Biochemist: What surface does the binder cover on this target, an EthD family reductase from Catalinimonas?

Structural biologist: A patch where helices lie beside β-strands and a connecting loop, mixing nonpolar side chains with polar groups. Every structure and effect here is a prediction, with no binding measurements behind it.

Biochemist: The target sequence is: MSKVVFIIFRKAGFSHEDCIAELRSDRHISIVSKVKGLNKEILNDVKPNANPNAPDAIGELWFDHDEAMTLAMSSPEMVAANEDASTFLDMEKTYAVMVDEYDNMG

The starting nanobody, numbered sequentially along its chain, is: QVQLVESGGGSVQAGGSLRLSCAASGKTSSIKVMGWFRQAPGKEREGVAALLTGDGSTYYADSVKGRFTVSLDNAKNTVYLQMNSLKPEDTALYYCAAGLNEKGLYDFFPFFAYWGQGTQVTVSA

Here is the predicted structure of the unmutated complex.
């Protein structure tokens, strides 16, 4: 399994709570769910903290393997998801990384 | 908001050259990365080339290295893809894309927020 991790920052004028509500909305979820090869989406709502540089959320999109993930990230369905996200996310600060996962206790 | 318009596509014989253009308009000062993608009939969309607007660094798919060159004209807010020594397998719909954040740019995997409509390139044997 492969995943993309999004470091998510809210758009100016949105509260943290409004940004999370948009990410969890039926509208946004229905658009993201059309991304081909997507096995699951996990949203990590970042807890209140003193770090002014902390993101509002950390998103995870999971795929069977790296090829499926790479194809999905440039797909028309992902473009639509990014267009929707641009209405409530800061697109200059928000970014994504591919990661390798190590379960050090499993 | 950023709008991207590709041009310069067409038909050419193998071994020929074409130059694609992508004119950016709107809040172009926000653009940190410009990329070119392509999609051949029956194939998935793939990255071709990318350019970081900050330092001019360029990246190419292995299949096009040495043949294609990406460049930026800041005065015109236009990115170019010079395609030389074209092969039939380069036949595809070519898309321009723009990202506002260059983090995560590996194998053309940045967060591209804006896309053009595409311009067709056809290379005959």

What does F to L at position 109, in the binder's CDR3, do?

Structural biologist: The starting design has no reliable docking position, so F109 has no assignable partners. Predicted binding is reduced. The candidate cannot be placed either, leaving the cause unclear.

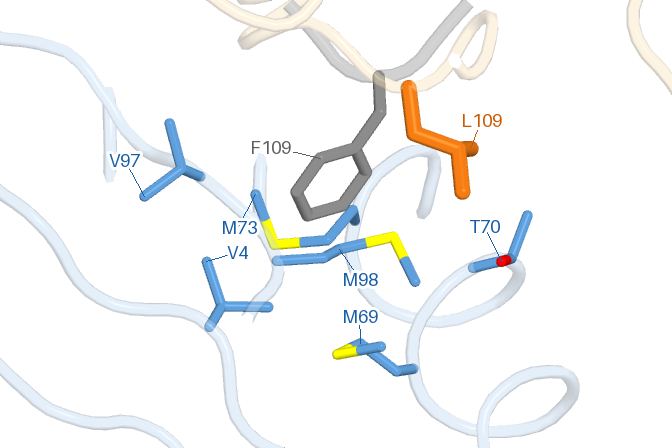
F to L at position 109 near target T70, M73 and M98, with the old side chain gray, the new one orange and target residues blue. Throughout, dashed lines are the polar contacts of just the one model drawn; the discussion ignores those that don't recur across predictions.

Biochemist: And L to Y at position 100, N to Y at 101 and F to M at 109 together?

Structural biologist: These CDR3 residues have no defined contacts in the parent, our best design so far. Computed binding goes down, and the placement stays too uncertain to say why.

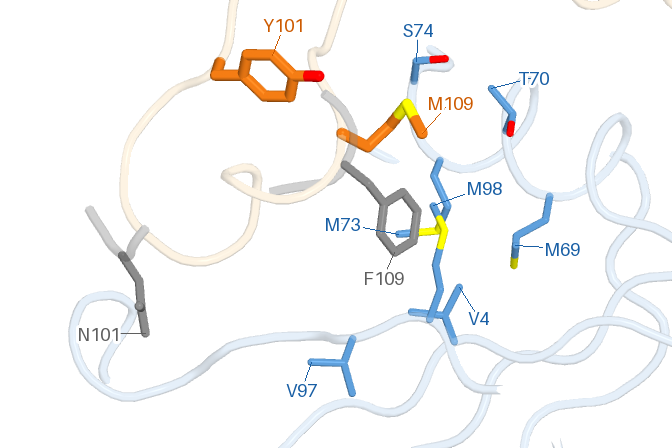
Replacements at 101 and 109, with target T70, M73 and M98.

Biochemist: What about S to R at position 30, in CDR1?

Structural biologist: S30 likewise has no known partner. The replacement is computed to be unfavorable, with no dependable pose to explain it.

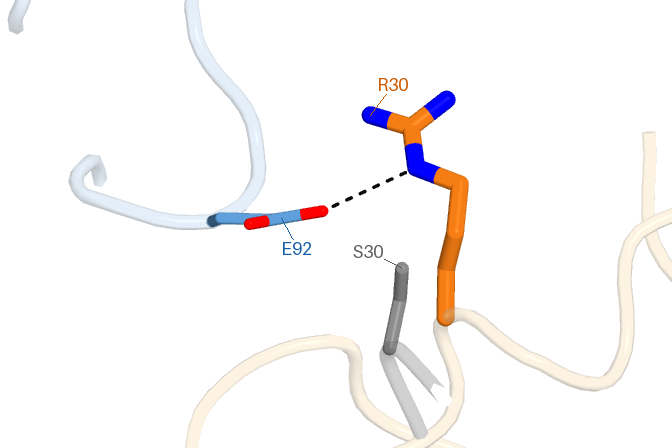
S to R at position 30, with target E92.

Biochemist: Suppose CDR3 takes P to I at position 110, F to L at 111 and F to W at 112.

Structural biologist: None has established contacts beforehand. Predicted binding is greatly improved, and a defined pose appears. L111 nestles against target F6, N82, M91 and T94, the backbone of W112 hydrogen-bonds to target N82, and I110 grazes target M73. Leucine may suit that partly greasy site, and removing proline may free the loop, but the credit cannot be divided. This candidate becomes the parent.

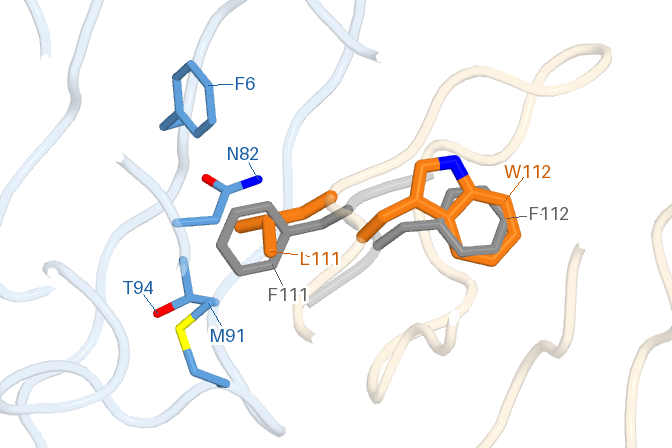
Replacements at 111 and 112, with target F6, N82, M91 and T94.

Biochemist: From there, L to Y at position 111?

Structural biologist: L111 rests on target F6, N82, M91 and T94. The modelled interaction gets weaker. Tyrosine keeps those neighbors and adds a hydrogen bond to N82, but binder N101 loses its bond to the target's T94 backbone. The bulkier ring probably nudges the loop out of position.

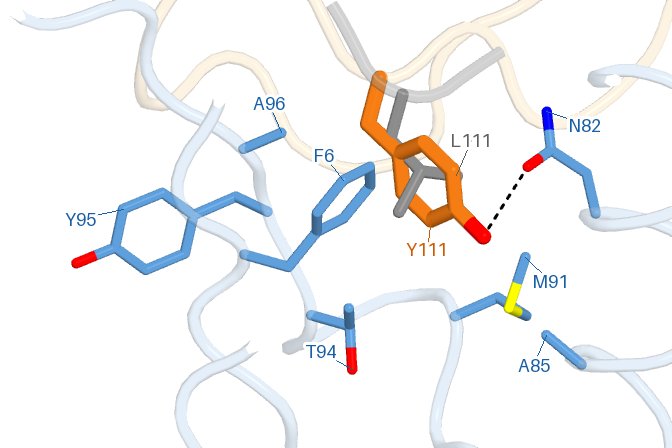
L to Y at position 111, with target F6, N82, M91 and T94.

Biochemist: How about L to I at position 100, Y to F at 106 and L to V at 111?

Structural biologist: L100 lies against target M91 and E92, Y106 has no consistent partner, and L111 fills the site by target F6. The set is predicted to weaken binding greatly, and the pose becomes unreliable. Conservative replacements still alter shape, so lost packing is plausible, though none is isolated.

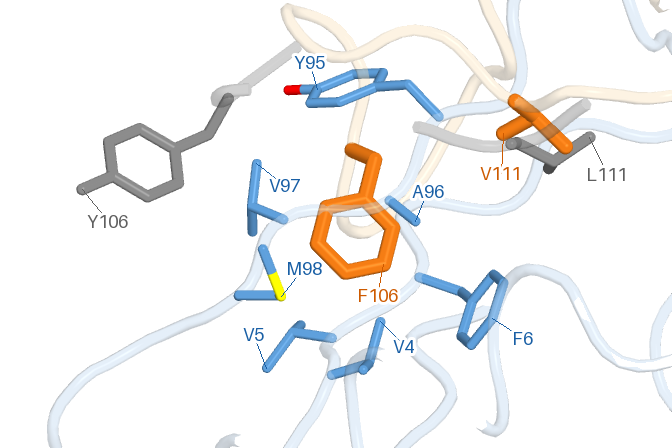
Replacements at 106 and 111, overlaid on the parent's pose, with target F6, Y95 and M98.

Biochemist: What does N to D at position 101 do?

Structural biologist: N101 hydrogen-bonds to the backbone of target E92, K93 and T94, and leans on E92 and Y95. Computed binding goes down sharply, with no credible pose left. Aspartate has nearly the same shape, but it lacks the amide's hydrogen-bond donor and brings negative charge near E92, both likely costs.

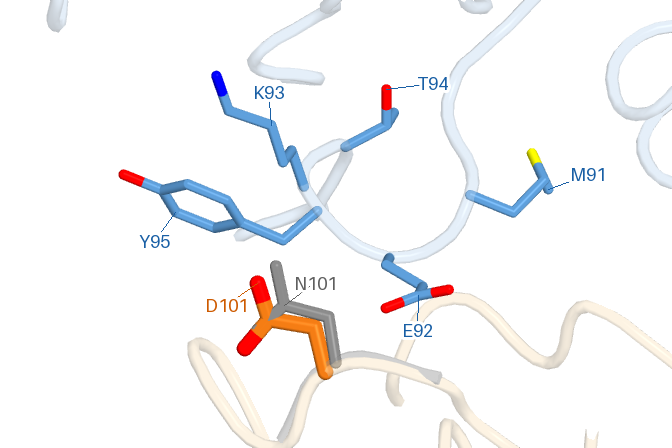
N to D at position 101, with target residues M91 to Y95.

Biochemist: And L to E at position 111?

Structural biologist: The leucine sits among target F6, N82, M91 and T94. Glutamate is computed to be highly unfavorable, and the binder no longer docks convincingly. Burying a charge beside phenylalanine and methionine presumably costs too much.

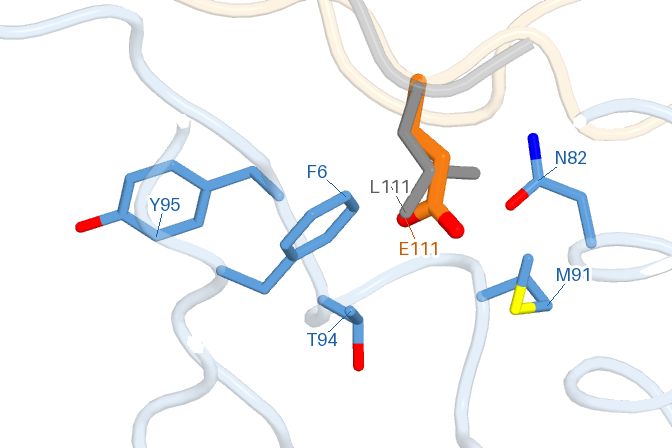
L to E at position 111, overlaid on the parent's pose, with target F6, N82, M91 and T94.

Biochemist: What about N to G at position 101?

Structural biologist: The asparagine holds the target backbone from E92 to T94. Predicted binding is greatly reduced, and the placement is uncertain. Glycine adds no charge, so losing the amide appears damaging in itself, perhaps compounded by a floppier loop.

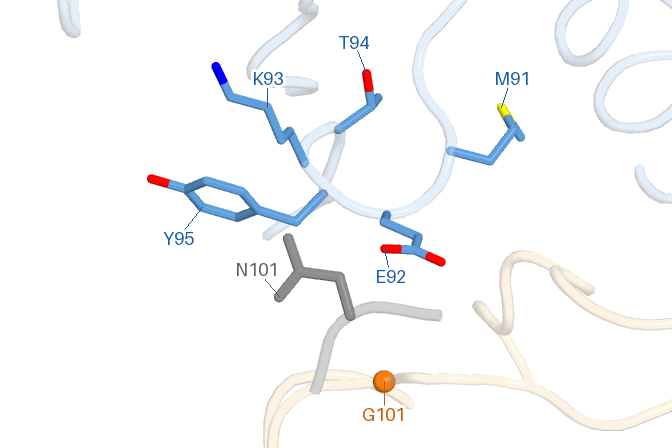
N to G at position 101, with target residues M91 to Y95.

Biochemist: How does F to V at position 109 fare?

Structural biologist: F109 now lies against target T70 and M98. The modelled interaction gets stronger. Valine keeps both and also meets target M73, suggesting that a compact, branched side chain settles better between helix and strand. The earlier leucine was in a different parent, so it is a poor comparison. V109 is carried forward.

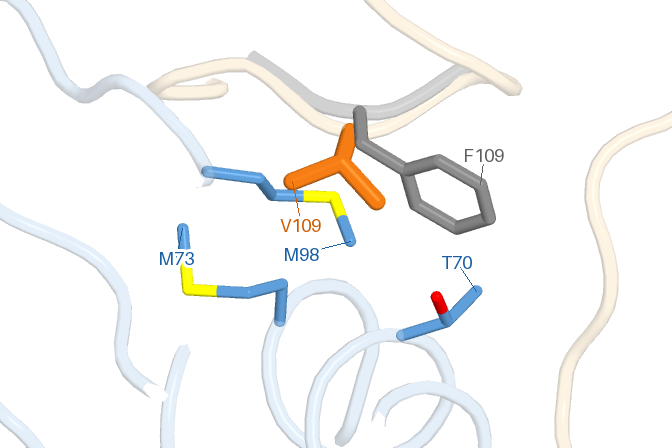
F to V at position 109, with target T70, M73 and M98.

Biochemist: And Y to V at position 106?

Structural biologist: In this parent Y106 rests on target M98. Predicted binding is essentially unchanged. Valine only brushes M98, so that contact seems to matter little. The parent keeps tyrosine.

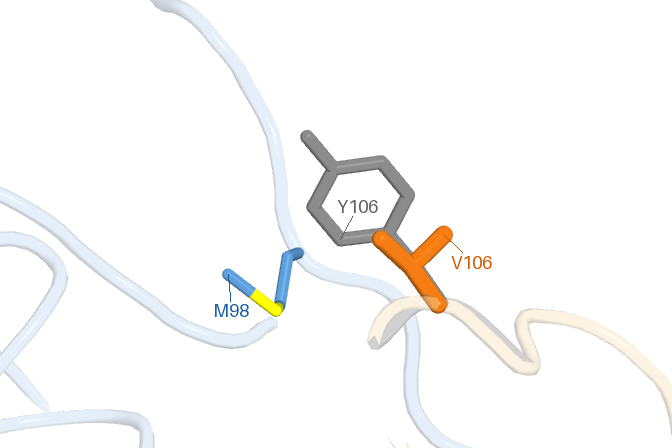
Y to V at position 106, with target M98.

Biochemist: Take N to T at position 101, G to K at 104 and I to V at 110.

Structural biologist: N101 bonds to the target backbone and touches Y95, G104 skims target A96 and V97, and I110 grazes target M73. Computed binding goes down steeply, leaving no trustworthy pose. Losing the asparagine could suffice, given the single replacements there, but the other changes may contribute.

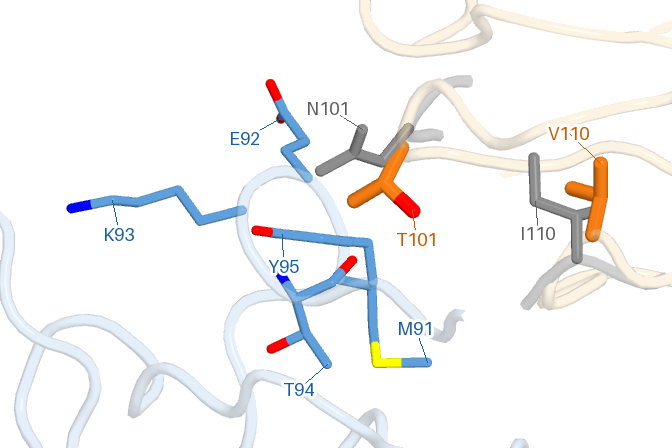
Replacements at 101 and 110, overlaid on the parent's pose, with target residues M91 to Y95.

Biochemist: What about N to V at position 101 alone?

Structural biologist: The parent's amide again engages the target backbone from E92 to T94, beside Y95. Valine is predicted to weaken binding severely, and the pose is lost. Its side chain is similar in size but cannot hydrogen-bond, which likely leaves those backbone groups unsatisfied.

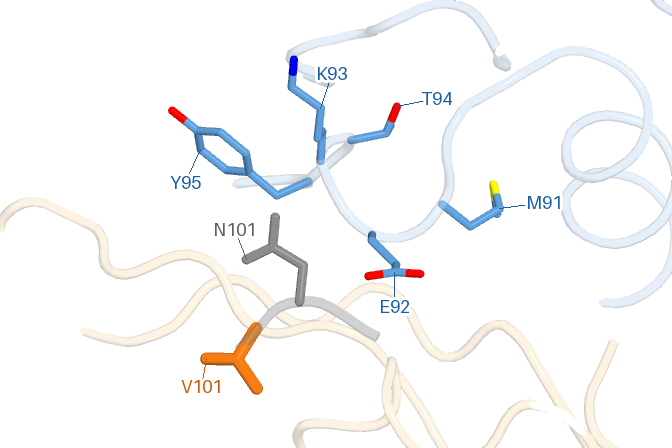
N to V at position 101, overlaid on the parent's pose, with target residues M91 to Y95.

Biochemist: And A to F at position 113?

Structural biologist: A113, in CDR3, touches target M91. Predicted binding is improved. The ring keeps M91 and extends to target N82 and S86, while binder L111 gains target Y95. Binder S30 and R45 lose packing against target E92 and S74, respectively, but covering more of the helix apparently outweighs that. F113 joins the parent.

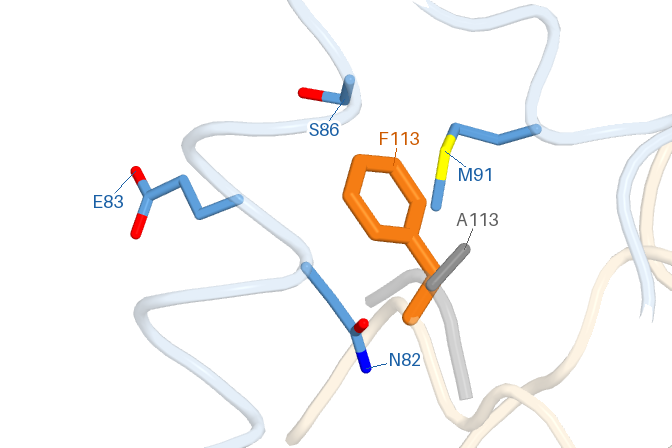
A to F at position 113, with target N82, E83, S86 and M91.

Biochemist: Consider G to A at position 104, Y to F at 106 and V to K at 109.

Structural biologist: G104 skims target A96 and V97, Y106 meets M98, and V109 fits against T70, M73 and M98. The combination is computed to be very unfavorable, and docking becomes uncertain. Lysine's charge between methionines is a plausible cause, as is crowding at 104, but they cannot be separated.

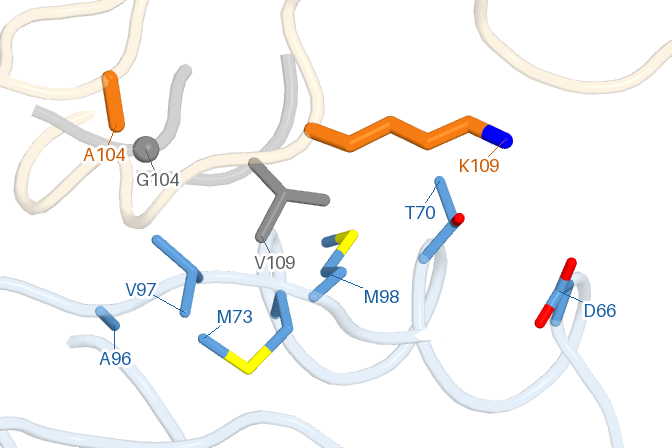
Replacements at 104 and 109, with target T70, M73 and A96 to M98.

Biochemist: What does Y to V at position 106 do with F113 present?

Structural biologist: Y106 still lies on target M98. The modelled interaction stays about the same. This time valine sits against M98 too, so the aromatic ring seems dispensable. The parent is retained.

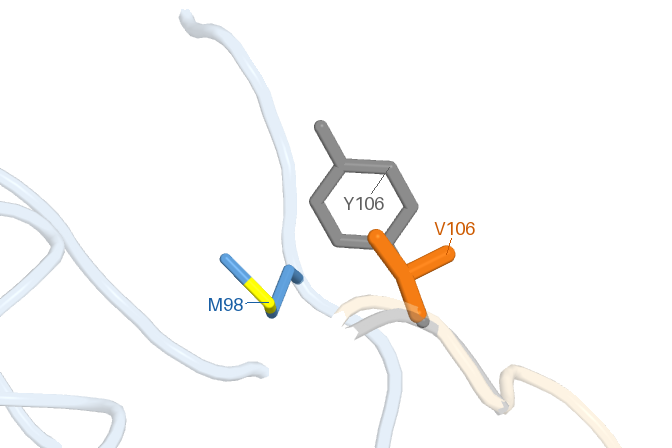
Y to V at position 106, with target M98.

Biochemist: And W to F at position 112?

Structural biologist: In the present parent, W112 makes only glancing contact with target N82. Predicted binding is reduced by a large margin. Phenylalanine grazes N82 just as lightly, so target contacts do not explain the drop. Tryptophan might support the shape of CDR3 instead.

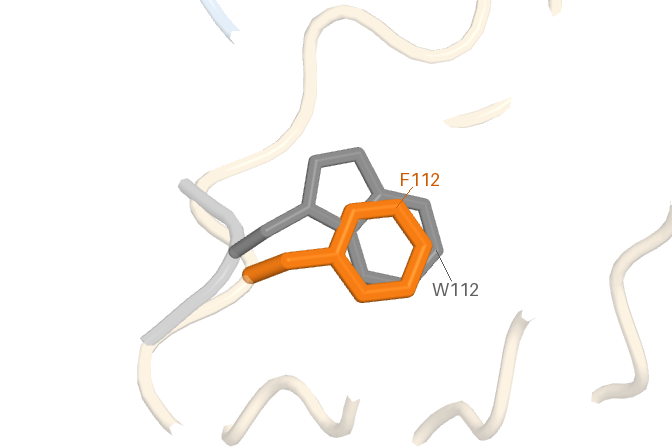
W to F at position 112, with no target residue near enough to draw.

Biochemist: How about G to Y at position 104, Y to H at 106 and D to Y at 107?

Structural biologist: G104 skims target A96 and V97, Y106 rests on M98, and D107 just reaches T70. Computed binding goes down a long way. Y104 lies on target Y95 and V97, and H106 and Y107 on M98, but binder L111 loses Y95. The added bulk may displace the loop, so extra contacts need not mean a better fit.

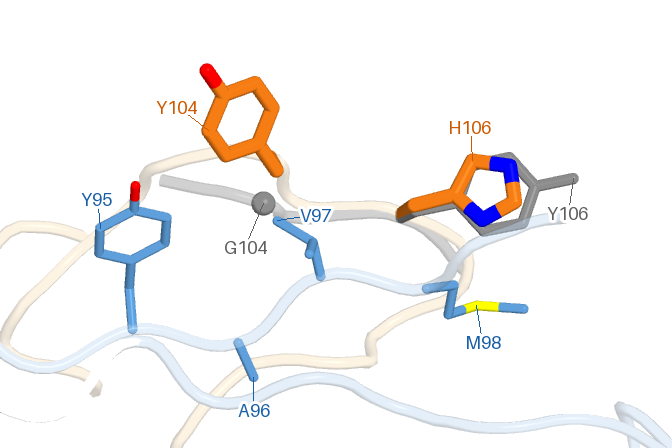
Replacements at 104 and 106, with target residues Y95 to M98.

Biochemist: And K to R at position 103?

Structural biologist: K103 lies along target Y95. Predicted binding is effectively unchanged. Arginine makes the same contact, probably because either long, positive side chain can rest on an aromatic ring. Lysine stays.

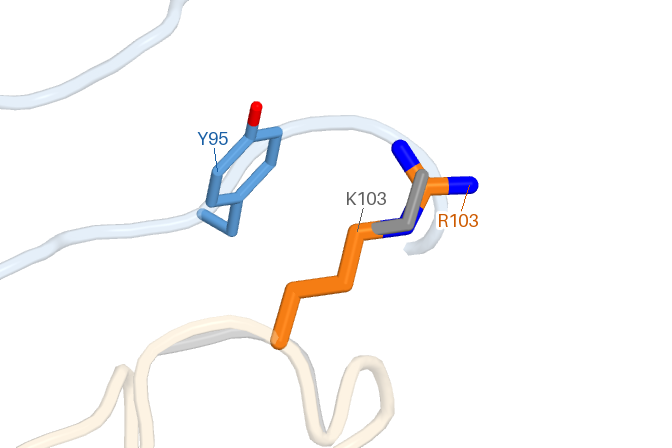
K to R at position 103, with target Y95.

Biochemist: Which design is best overall?

Structural biologist: The one carrying V109, I110, L111, W112 and F113. Its predicted binding is greatly improved over the start, though the modelled interface is only moderately certain. Its sequence is: QVQLVESGGGSVQAGGSLRLSCAASGKTSSIKVMGWFRQAPGKEREGVAALLTGDGSTYYADSVKGRFTVSLDNAKNTVYLQMNSLKPEDTALYYCAAGLNEKGLYDFVILWFYWGQGTQVTVSA

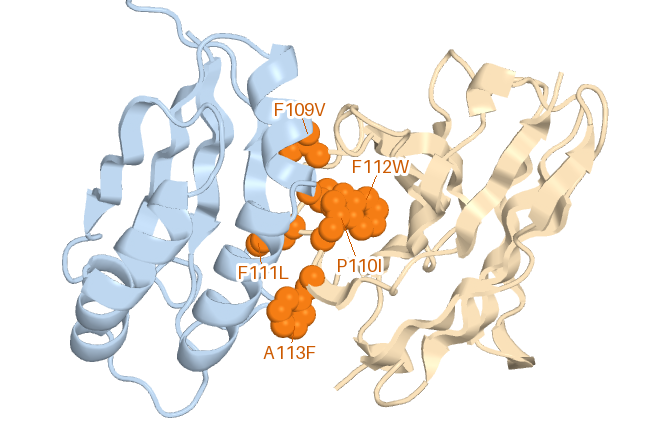
The final complex, with the target pale blue, the binder pale orange and side chains differing from the start as orange spheres.

Biochemist: So what does this target want from a binder?

Structural biologist: The predictions favor a CDR3 combining backbone hydrogen bonds with well-fitted nonpolar packing. That means asparagine at 101 for the target's E92 to T94 backbone, leucine at 111 against F6, T94 and Y95, compact valine at 109 against T70, M73 and M98, and phenylalanine at 113 over N82, S86 and M91. Tryptophan is preferred at 112, for unclear reasons.

Around that core, binder L100 covers target M91 and E92, K27 forms a salt bridge with E92, and framework residues F37, E44, R45 and W115 meet the helical surface at target L71, S74 and V79. Position 103 tolerates arginine, and 106 tolerates valine.

The predictions argue against replacing N101, putting glutamate or tyrosine at 111, or shrinking W112 to phenylalanine. Lysine at 109 and side chains at 104 are also suspect, but only on evidence from combined replacements.